User: The target is the flagellar export chaperone FliS from Chromobacterium: MEYAAVDNYTRAHVDMRLVGASPVELVLLLTDGLLEELCRVKSHILHQRLAEKEKSVDKCLRILHGLSASLDLERQDSLAHEMDKLYMHCAWKLNDASARLVVEPLDEVIKLTSDIREGWQNAFDENR

The starting nanobody, numbered sequentially, is: QVQLQESGGGLVQAGGSLRLSCAASGRTEHILIMAWFRQTPGKEREFVAAIVLILERTLYADSVKGRLTISRGNAKNTVSLQMNVLKPDDTAVYYCAAVELGRGIAKNYWGQGTQVTVSS

The two are predicted to dock like this:
């Protein structure tokens, strides 16, 4: 499955099927938003825009909280707990990067978030 | 567990403006999206506008772009629909919707609707 086809499908869902979207589609929406905001944090650190950096970090942390809250920790297998650990790790690394004003831990969070996105996308494609 | 209450509907002359509001109450912690739909008698419910709350990302139906604007309201978990340059074709019942994502479940909630009537 190619990114171009997935992108068109995703945009059509947002425009026409936002109400009624599956849990995975909503998780993908949040994960894409997280990636965008992580890139903004990186830009703010590199350009020393500290007030903007704080706002973007807060938004990232709120999105990560939403992703963690979306998991079914009671009914599902151990995958949900492993995903929760990954989100907590992302939050920890993000805070570390922000406190130290360095981009290396942030690049790791961006990479991990991209991998998580790919995993959710593959799960969505397999269930279509 | 989420209740939606629309307000602000009414009668307005063509070219006029109205502002609709929708307030969410109850267990609102997991509301991800709030949206407006509309329905005329004999037709299916039509998407109008949505906002992904935490992302502040807005989406509009092509038929309303440039005239209708969705935004967050002043109160927590409130959204508004500013409706400008209204046409008789905008006459409909306007419904607020919310999309919740939590604990592996996506749920949709609907308000009771508010009537908007645009006279020629």
């Amino acid at each position: 499955m190619e990114y171009a086809a997935v992108d068109n499908y995703t945009r059509a869902h947002v425009d026409m099927r936002l109400v009624g979207a599956s849990p995975v589609e909503l998780v993908l929406l949040l994960t894409d938003g997280l990636l965008e905001e992580l890139c903004r944090v990186k830009s703010h650190i590199l350009h020393q825009r500290l007030a903007e950096k704080e706002k973007s970090v807060d938004k990232c942390l709120r999105i990560l909280h939403g992703l963690s809250a979306s998991l079914d920790l009671e009914r599902q297998d151990s995958l949900a707990h492993e995903m929760d650990k990954l989100y907590m790790h992302c939050a920890w690394k993000l805070n570390d990067a922000s406190a130290r004003l360095v981009v290396e831990p942030l690049d790791e969070v961006i990479k991990l978030t991209s991998d998580i996105r790919e995993g959710w996308q593959n799960a969505f494609d397999e269930n279509r | 567990q989420v209740q939606l209450q629309e307000s602000g509907g009414g009668l307005v002359q063509a070219g006029g403006s109205l502002r609709l509001s929708c307030a969410a109450s109850g267990r609102t912690e997991h509301i991800l999206i709030m949206a407006w739909f509309r329905q005329t008698p004999g037709k299916e419910r039509e998407f109008v506008a949505a906002i992904v709350l935490i992302l502040e990302r807005t989406l509009y139906a092509d038929s309303v772009k440039g005239r209708l604007t969705i935004s967050r309201g002043n109160a927590k978990n409130t959204v508004s629909l500013q409706m400008n340059v209204l046409k008789p074709d905008d006459t409909a019942v306007y419904y607020c919707a919310a999309v919740e994502l939590g604990r592996g479940i996506a749920k949709n909630y609907w308000g009771q609707g508010t009537q908007v009537t645009v006279s020629s």

Reply: All structures and outcomes here are predicted, and none comes from measurement.

User: The first trial makes Leu55Tyr and Ala106Ser. In CDR2, Leu55 contacts target Leu29, Gly33 and Ile63 and forms a backbone hydrogen bond with Lys59; in CDR3, Ala106 touches target Pro23. Is binding tighter or weaker?

Reply: Weaker, by prediction. Ser106 adds a hydrogen bond to target Ala21's backbone, but Tyr55 loses Leu29, Gly33 and the Lys59 bond. The ring may fit poorly there.

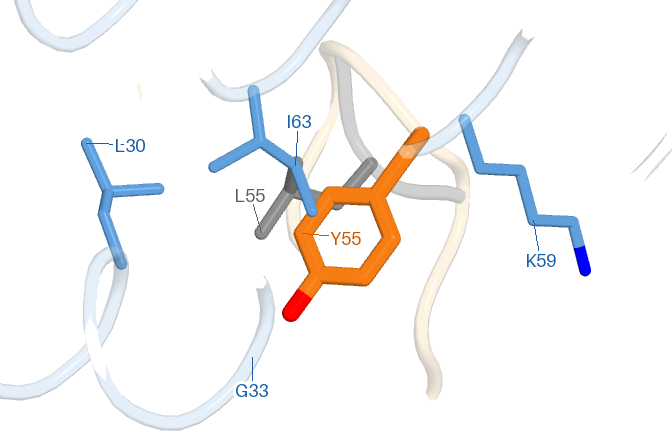
Leu55Tyr near target Gly33, Lys59 and Ile63, with the old side chain (gray) overlaid on the new pose (orange) and target residues in blue. Each close-up shows one of several predicted models, with close polar atoms joined by dashes; a bond that most other predictions lack is treated as absent in the text.

User: Next come Leu55Ile and Arg103Tyr. Arg103, in CDR3, hydrogen-bonds to target Ala69, backbone to backbone. Does the fit improve?

Reply: No, predicted binding is far worse. No reliable pose emerges, so contacts cannot explain why.

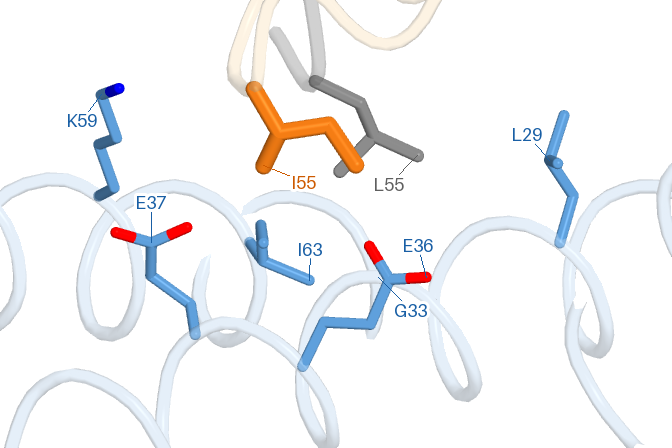
Leu55Ile near target Leu29, Gly33 and Ile63.

User: Do Leu32Tyr and Gly102Ser impair binding? Leu32, in CDR1, rests against target Leu26 and Leu30, while Gly102 grazes target Ala69 and Ser70.

Reply: Yes, severely in the model. Ser102 stays marginal, Tyr32 trades Leu26 for Gly66, and binder Leu55 loses target Leu29. Tyrosine may be too bulky for this hydrophobic patch.

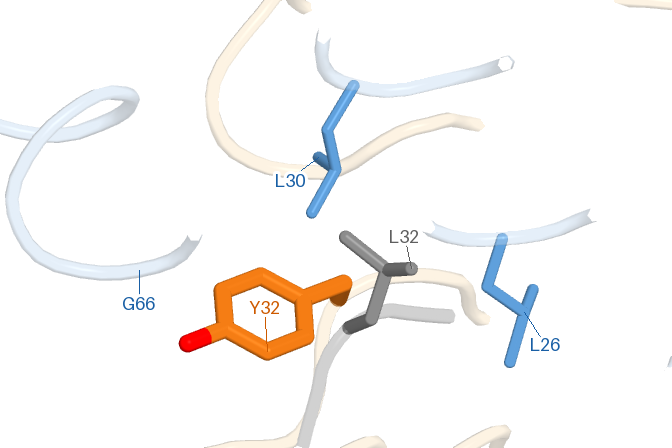
Leu32Tyr with target Leu26, Leu30 and Gly66.

User: How does Val99Met with Arg103His compare? Val99, in CDR3, contacts target Val19 and Leu26.

Reply: Expected binding is much weaker. Without a dependable pose, neither change can be singled out.

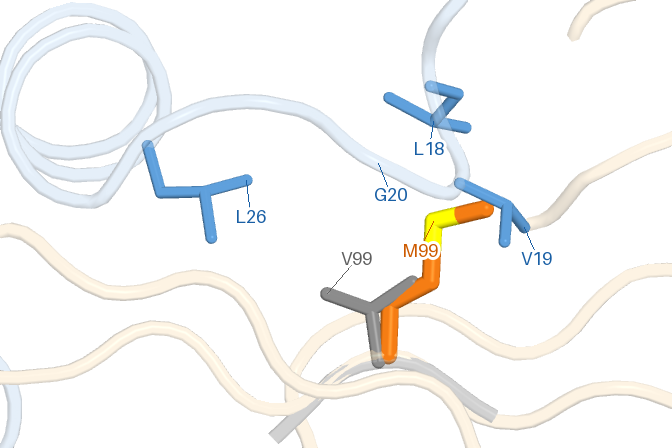
Val99Met, overlaid on the earlier pose, near target Val19 and Leu26.

User: Do Leu59Glu and Ile105Ala improve the interface? Leu59, in CDR2, touches target Val14, and Ile105, in CDR3, only brushes target Pro23.

Reply: Yes, predicted binding improves, making this the current lead. Glu59 touches target Met16, Ala105 remains peripheral, and binder Val99 loses target Leu26. These contacts don't explain the gain.

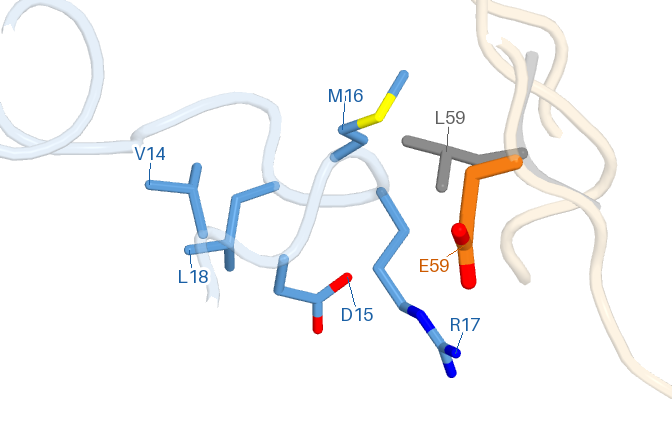
Leu59Glu near target Val14 and Met16.

User: Do Ile33Leu and Arg103Tyr hurt? In the current lead, CDR1's Ile33 skims target Leu26 and Leu29, and Arg103 also forms a salt bridge with target Glu74.

Reply: Yes, modelled binding suffers. Leu33 reaches target Leu18, and Tyr103 keeps the backbone bond but loses the salt bridge. The missing charge may matter.

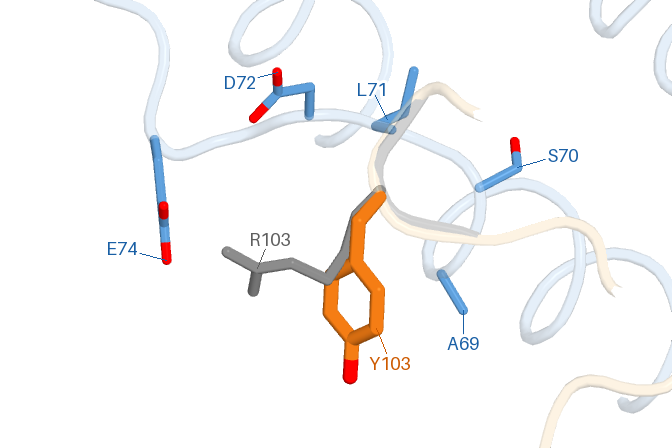
Arg103Tyr near target Ala69 and Glu74.

User: What about Arg103His with Gly104Ala? Gly104's backbone hydrogen-bonds to that of target Ser70.

Reply: Predicted affinity falls sharply. His103 shifts to target Leu71 and Asp72, and Ala104 has no stable contact. Both original backbone bonds vanish, perhaps because the loop needs glycine's flexibility.

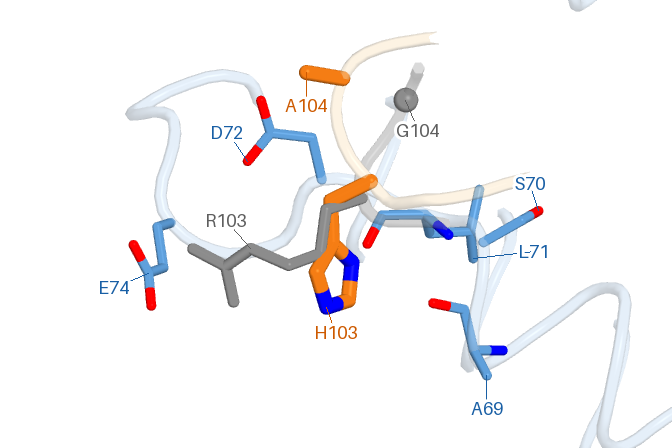
Arg103His and Gly104Ala near target Ala69, Ser70, Leu71 and Asp72.

User: Does Ala106Glu alone improve the fit against target Pro23, which the alanine touches?

Reply: No, computed binding is far worse. Glu106 still touches Pro23, but binder Asn108 and Trp110 lose target Val19. A larger, charged side chain beside this nonpolar ring probably displaces the loop.

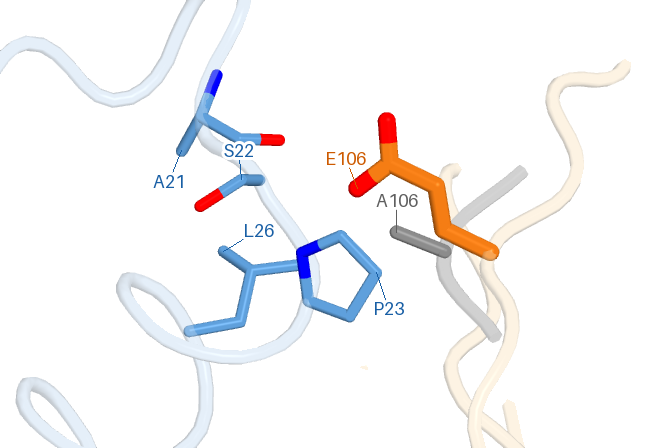
Ala106Glu beside target Pro23.

User: Do His30Asn and Leu101Phe impair binding? His30, in CDR1, grazes target Ala69; Leu101, in CDR3, contacts target Pro23, Leu26 and Ser70.

Reply: No, they are predicted to improve it, and this becomes the current lead. Asn30 stays marginal, while Phe101 keeps leucine's partners and adds target Val27 and Leu30. The ring plausibly covers more hydrophobic helix surface, though the two changes aren't separated.

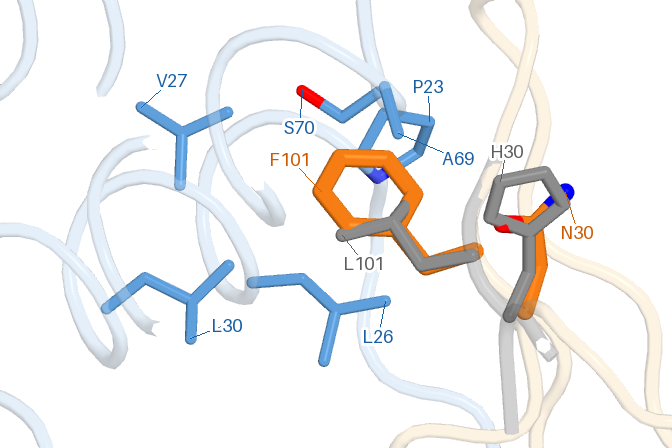
Leu101Phe and His30Asn with target Pro23, Leu26, Val27, Leu30 and Ala69.

User: Is binding tighter or weaker with Ala35Lys? Ala35, in CDR1, lies at the edge of contact with target Val19.

Reply: Weaker, in the prediction. Lys35 only skirts target Leu18, Val19 and Gly20. Binder Val99 loses Val19, although other residues gain contacts nearby. The charge probably suits this nonpolar loop poorly.

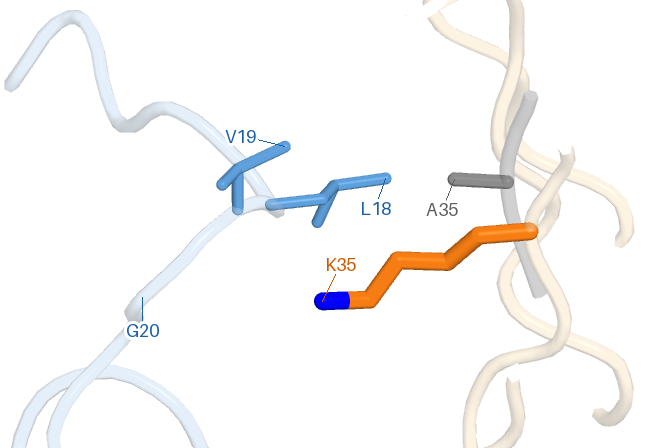
Ala35Lys near target Leu18, Val19 and Gly20.

User: Does Arg103Lys help? Here the arginine holds just its backbone bond to target Ala69.

Reply: No, expected binding is about the same, and the current lead stays. Lysine preserves that bond and the positive charge, which may be enough.

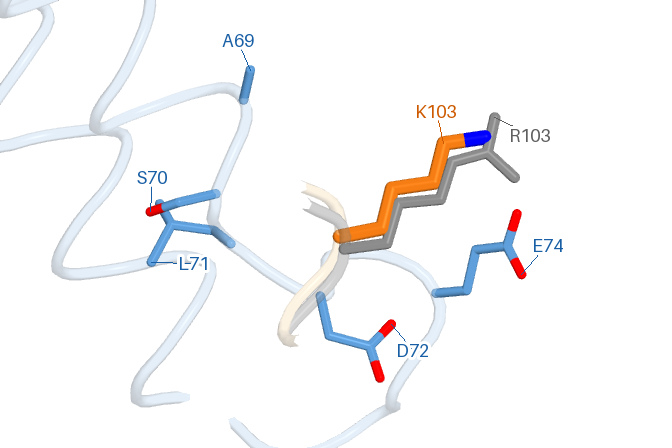
Arg103Lys near target Ala69 and Glu74.

User: Do Phe101Leu and Asn108Leu do harm? Phe101 spans the target patch from Pro23 to Leu30, plus Ser70; Asn108, in CDR3, now only brushes target Val19 and Gly20.

Reply: Yes, predicted binding worsens. Leu108 settles against Val19, but Leu101 gives up Val27 and Leu30, consistent with the ring being useful.

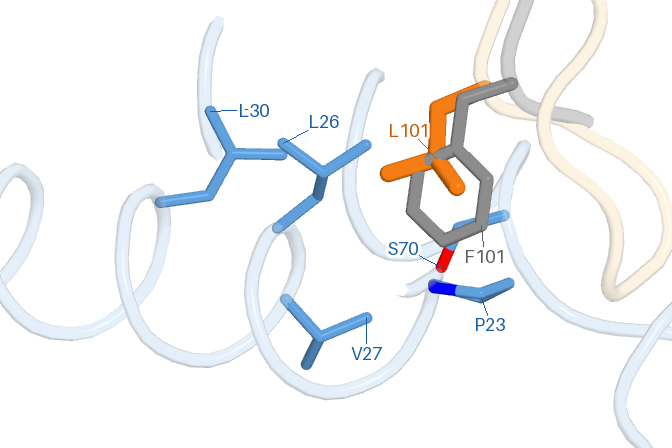
Phe101Leu with target Pro23, Leu26, Val27 and Leu30.

User: How do Gly102Leu and Asn108Ser compare? Both old residues make only glancing contact with the target.

Reply: Modelled affinity is about equal, so neither is kept. Leu102 touches target Ala69, and Ser108 hydrogen-bonds to target Val19's backbone. These peripheral contacts may add little.

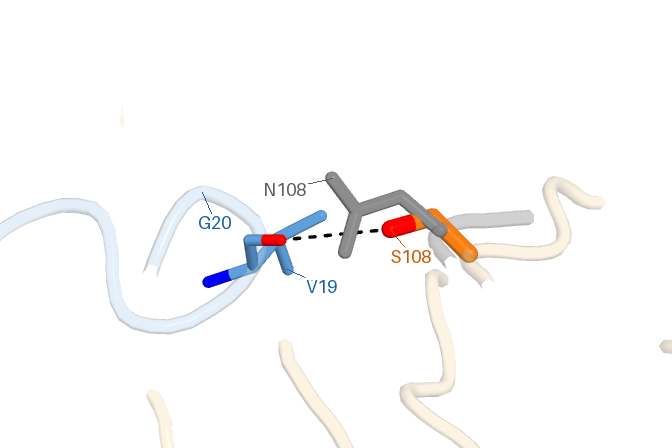
Asn108Ser beside target Val19 and Gly20.

User: Does Val52Ile improve the fit? Val52, in CDR2, sits against target Leu29.

Reply: Yes, predicted binding improves, giving a new current lead. Ile52 keeps Leu29 and reaches target Leu18, its extra carbon probably filling space between them. Binder Trp110 regains target Val19, and a salt bridge from binder Glu56 to target Arg62 appears, while one from binder Arg57 to target Glu36 disappears.

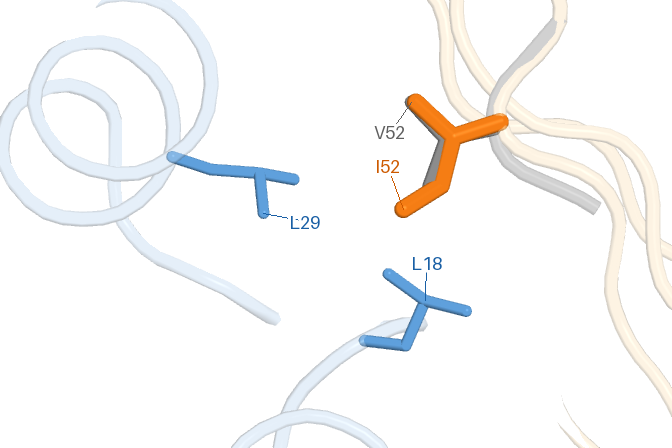
Val52Ile with target Leu18 and Leu29.

User: Do Phe101Lys and Arg103His impair binding? They replace the ring on the target's hydrophobic patch and the residue bonded to its Ala69.

Reply: Yes, predicted binding is far worse, with no trustworthy pose. Burying lysine could be costly, but every variant carrying His103 has also fared badly.

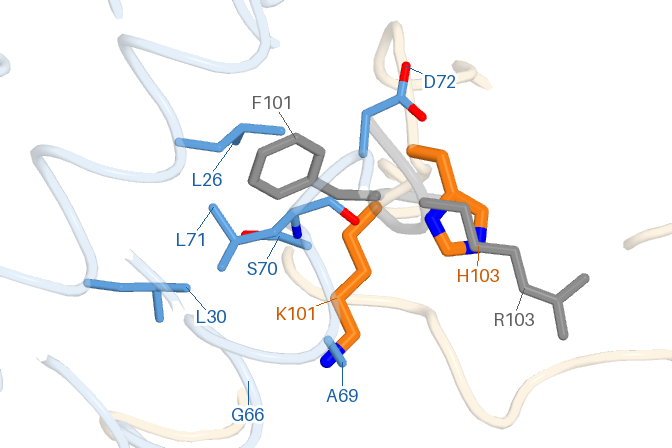
Phe101Lys and Arg103His near target Leu26, Leu30, Ala69 and Ser70.

User: And Ile33Arg with Gly104Lys? Ile33 now contacts target Leu18, and Gly104 bonds to target Ser70's backbone.

Reply: Expected binding is much weaker, and the model finds no convincing pose. A charge among leucines or the loss of glycine could each be responsible.

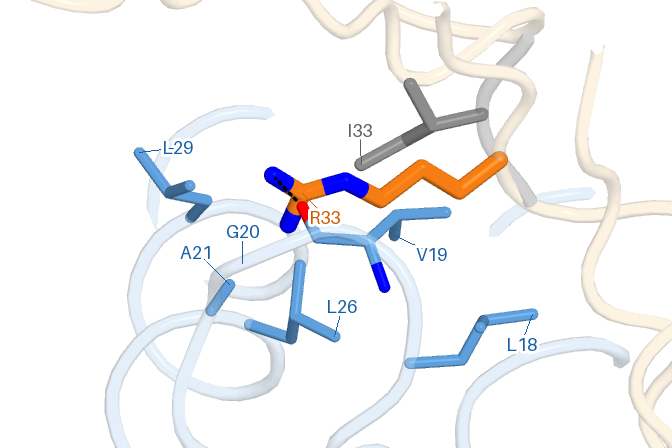
Ile33Arg near target Leu18, Leu26 and Leu29.

User: Does Glu56Lys improve the interface? Glu56, in CDR2, pairs with target Arg62.

Reply: No, computed binding worsens. Lys56 makes no lasting target contact, probably because reversing the charge replaces attraction with repulsion.

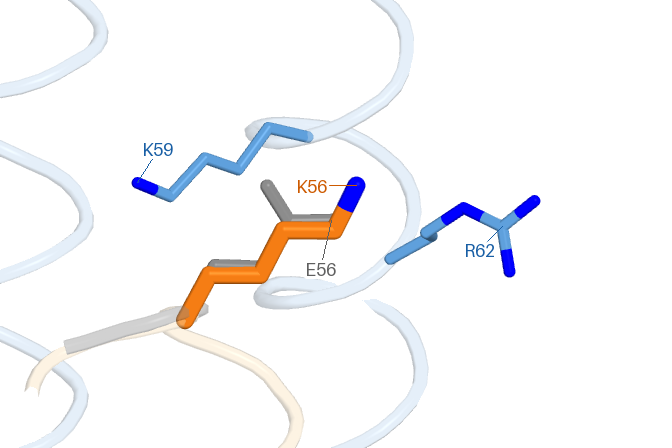
Glu56Lys near target Lys59 and Arg62.

User: Which design is best overall?

Reply: The one carrying His30Asn, Val52Ile, Leu59Glu, Leu101Phe and Ile105Ala. It is predicted to bind far better than the start, with a confidently modelled interface: QVQLQESGGGLVQAGGSLRLSCAASGRTENILIMAWFRQTPGKEREFVAAIILILERTEYADSVKGRLTISRGNAKNTVSLQMNVLKPDDTAVYYCAAVEFGRGAAKNYWGQGTQVTVSS

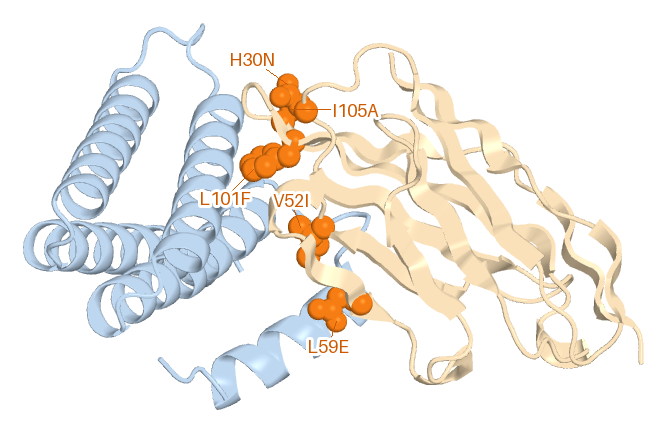
The final complex, with the target pale blue, the binder pale orange and the changed side chains as orange spheres.

User: What does this target want from a binder?

Reply: The predictions favor close hydrophobic cover of its helices and the Leu18–Val19 loop. On the binder, that means Phe101 over target Pro23, Leu26, Val27 and Leu30, with Leu32 alongside; Ile52 between target Leu18 and Leu29; and Ile54 and Leu55 against target Ile63. Binder Ile33 covers target Leu18, while Phe37, Val99 and Trp110 surround target Val19.

Around this core, they favor an acidic residue at binder position 56 facing target Arg62, and arginine or lysine at 103 followed by glycine, keeping the backbone bonds to target Ala69 and Ser70.

They disfavor lysine at binder positions 35 and 56 and glutamate at 106. Tyrosine at 32 or 55, positive charges at 33 or 101, histidine or tyrosine at 103, and replacing Gly104 also look risky, though these appear only in paired changes.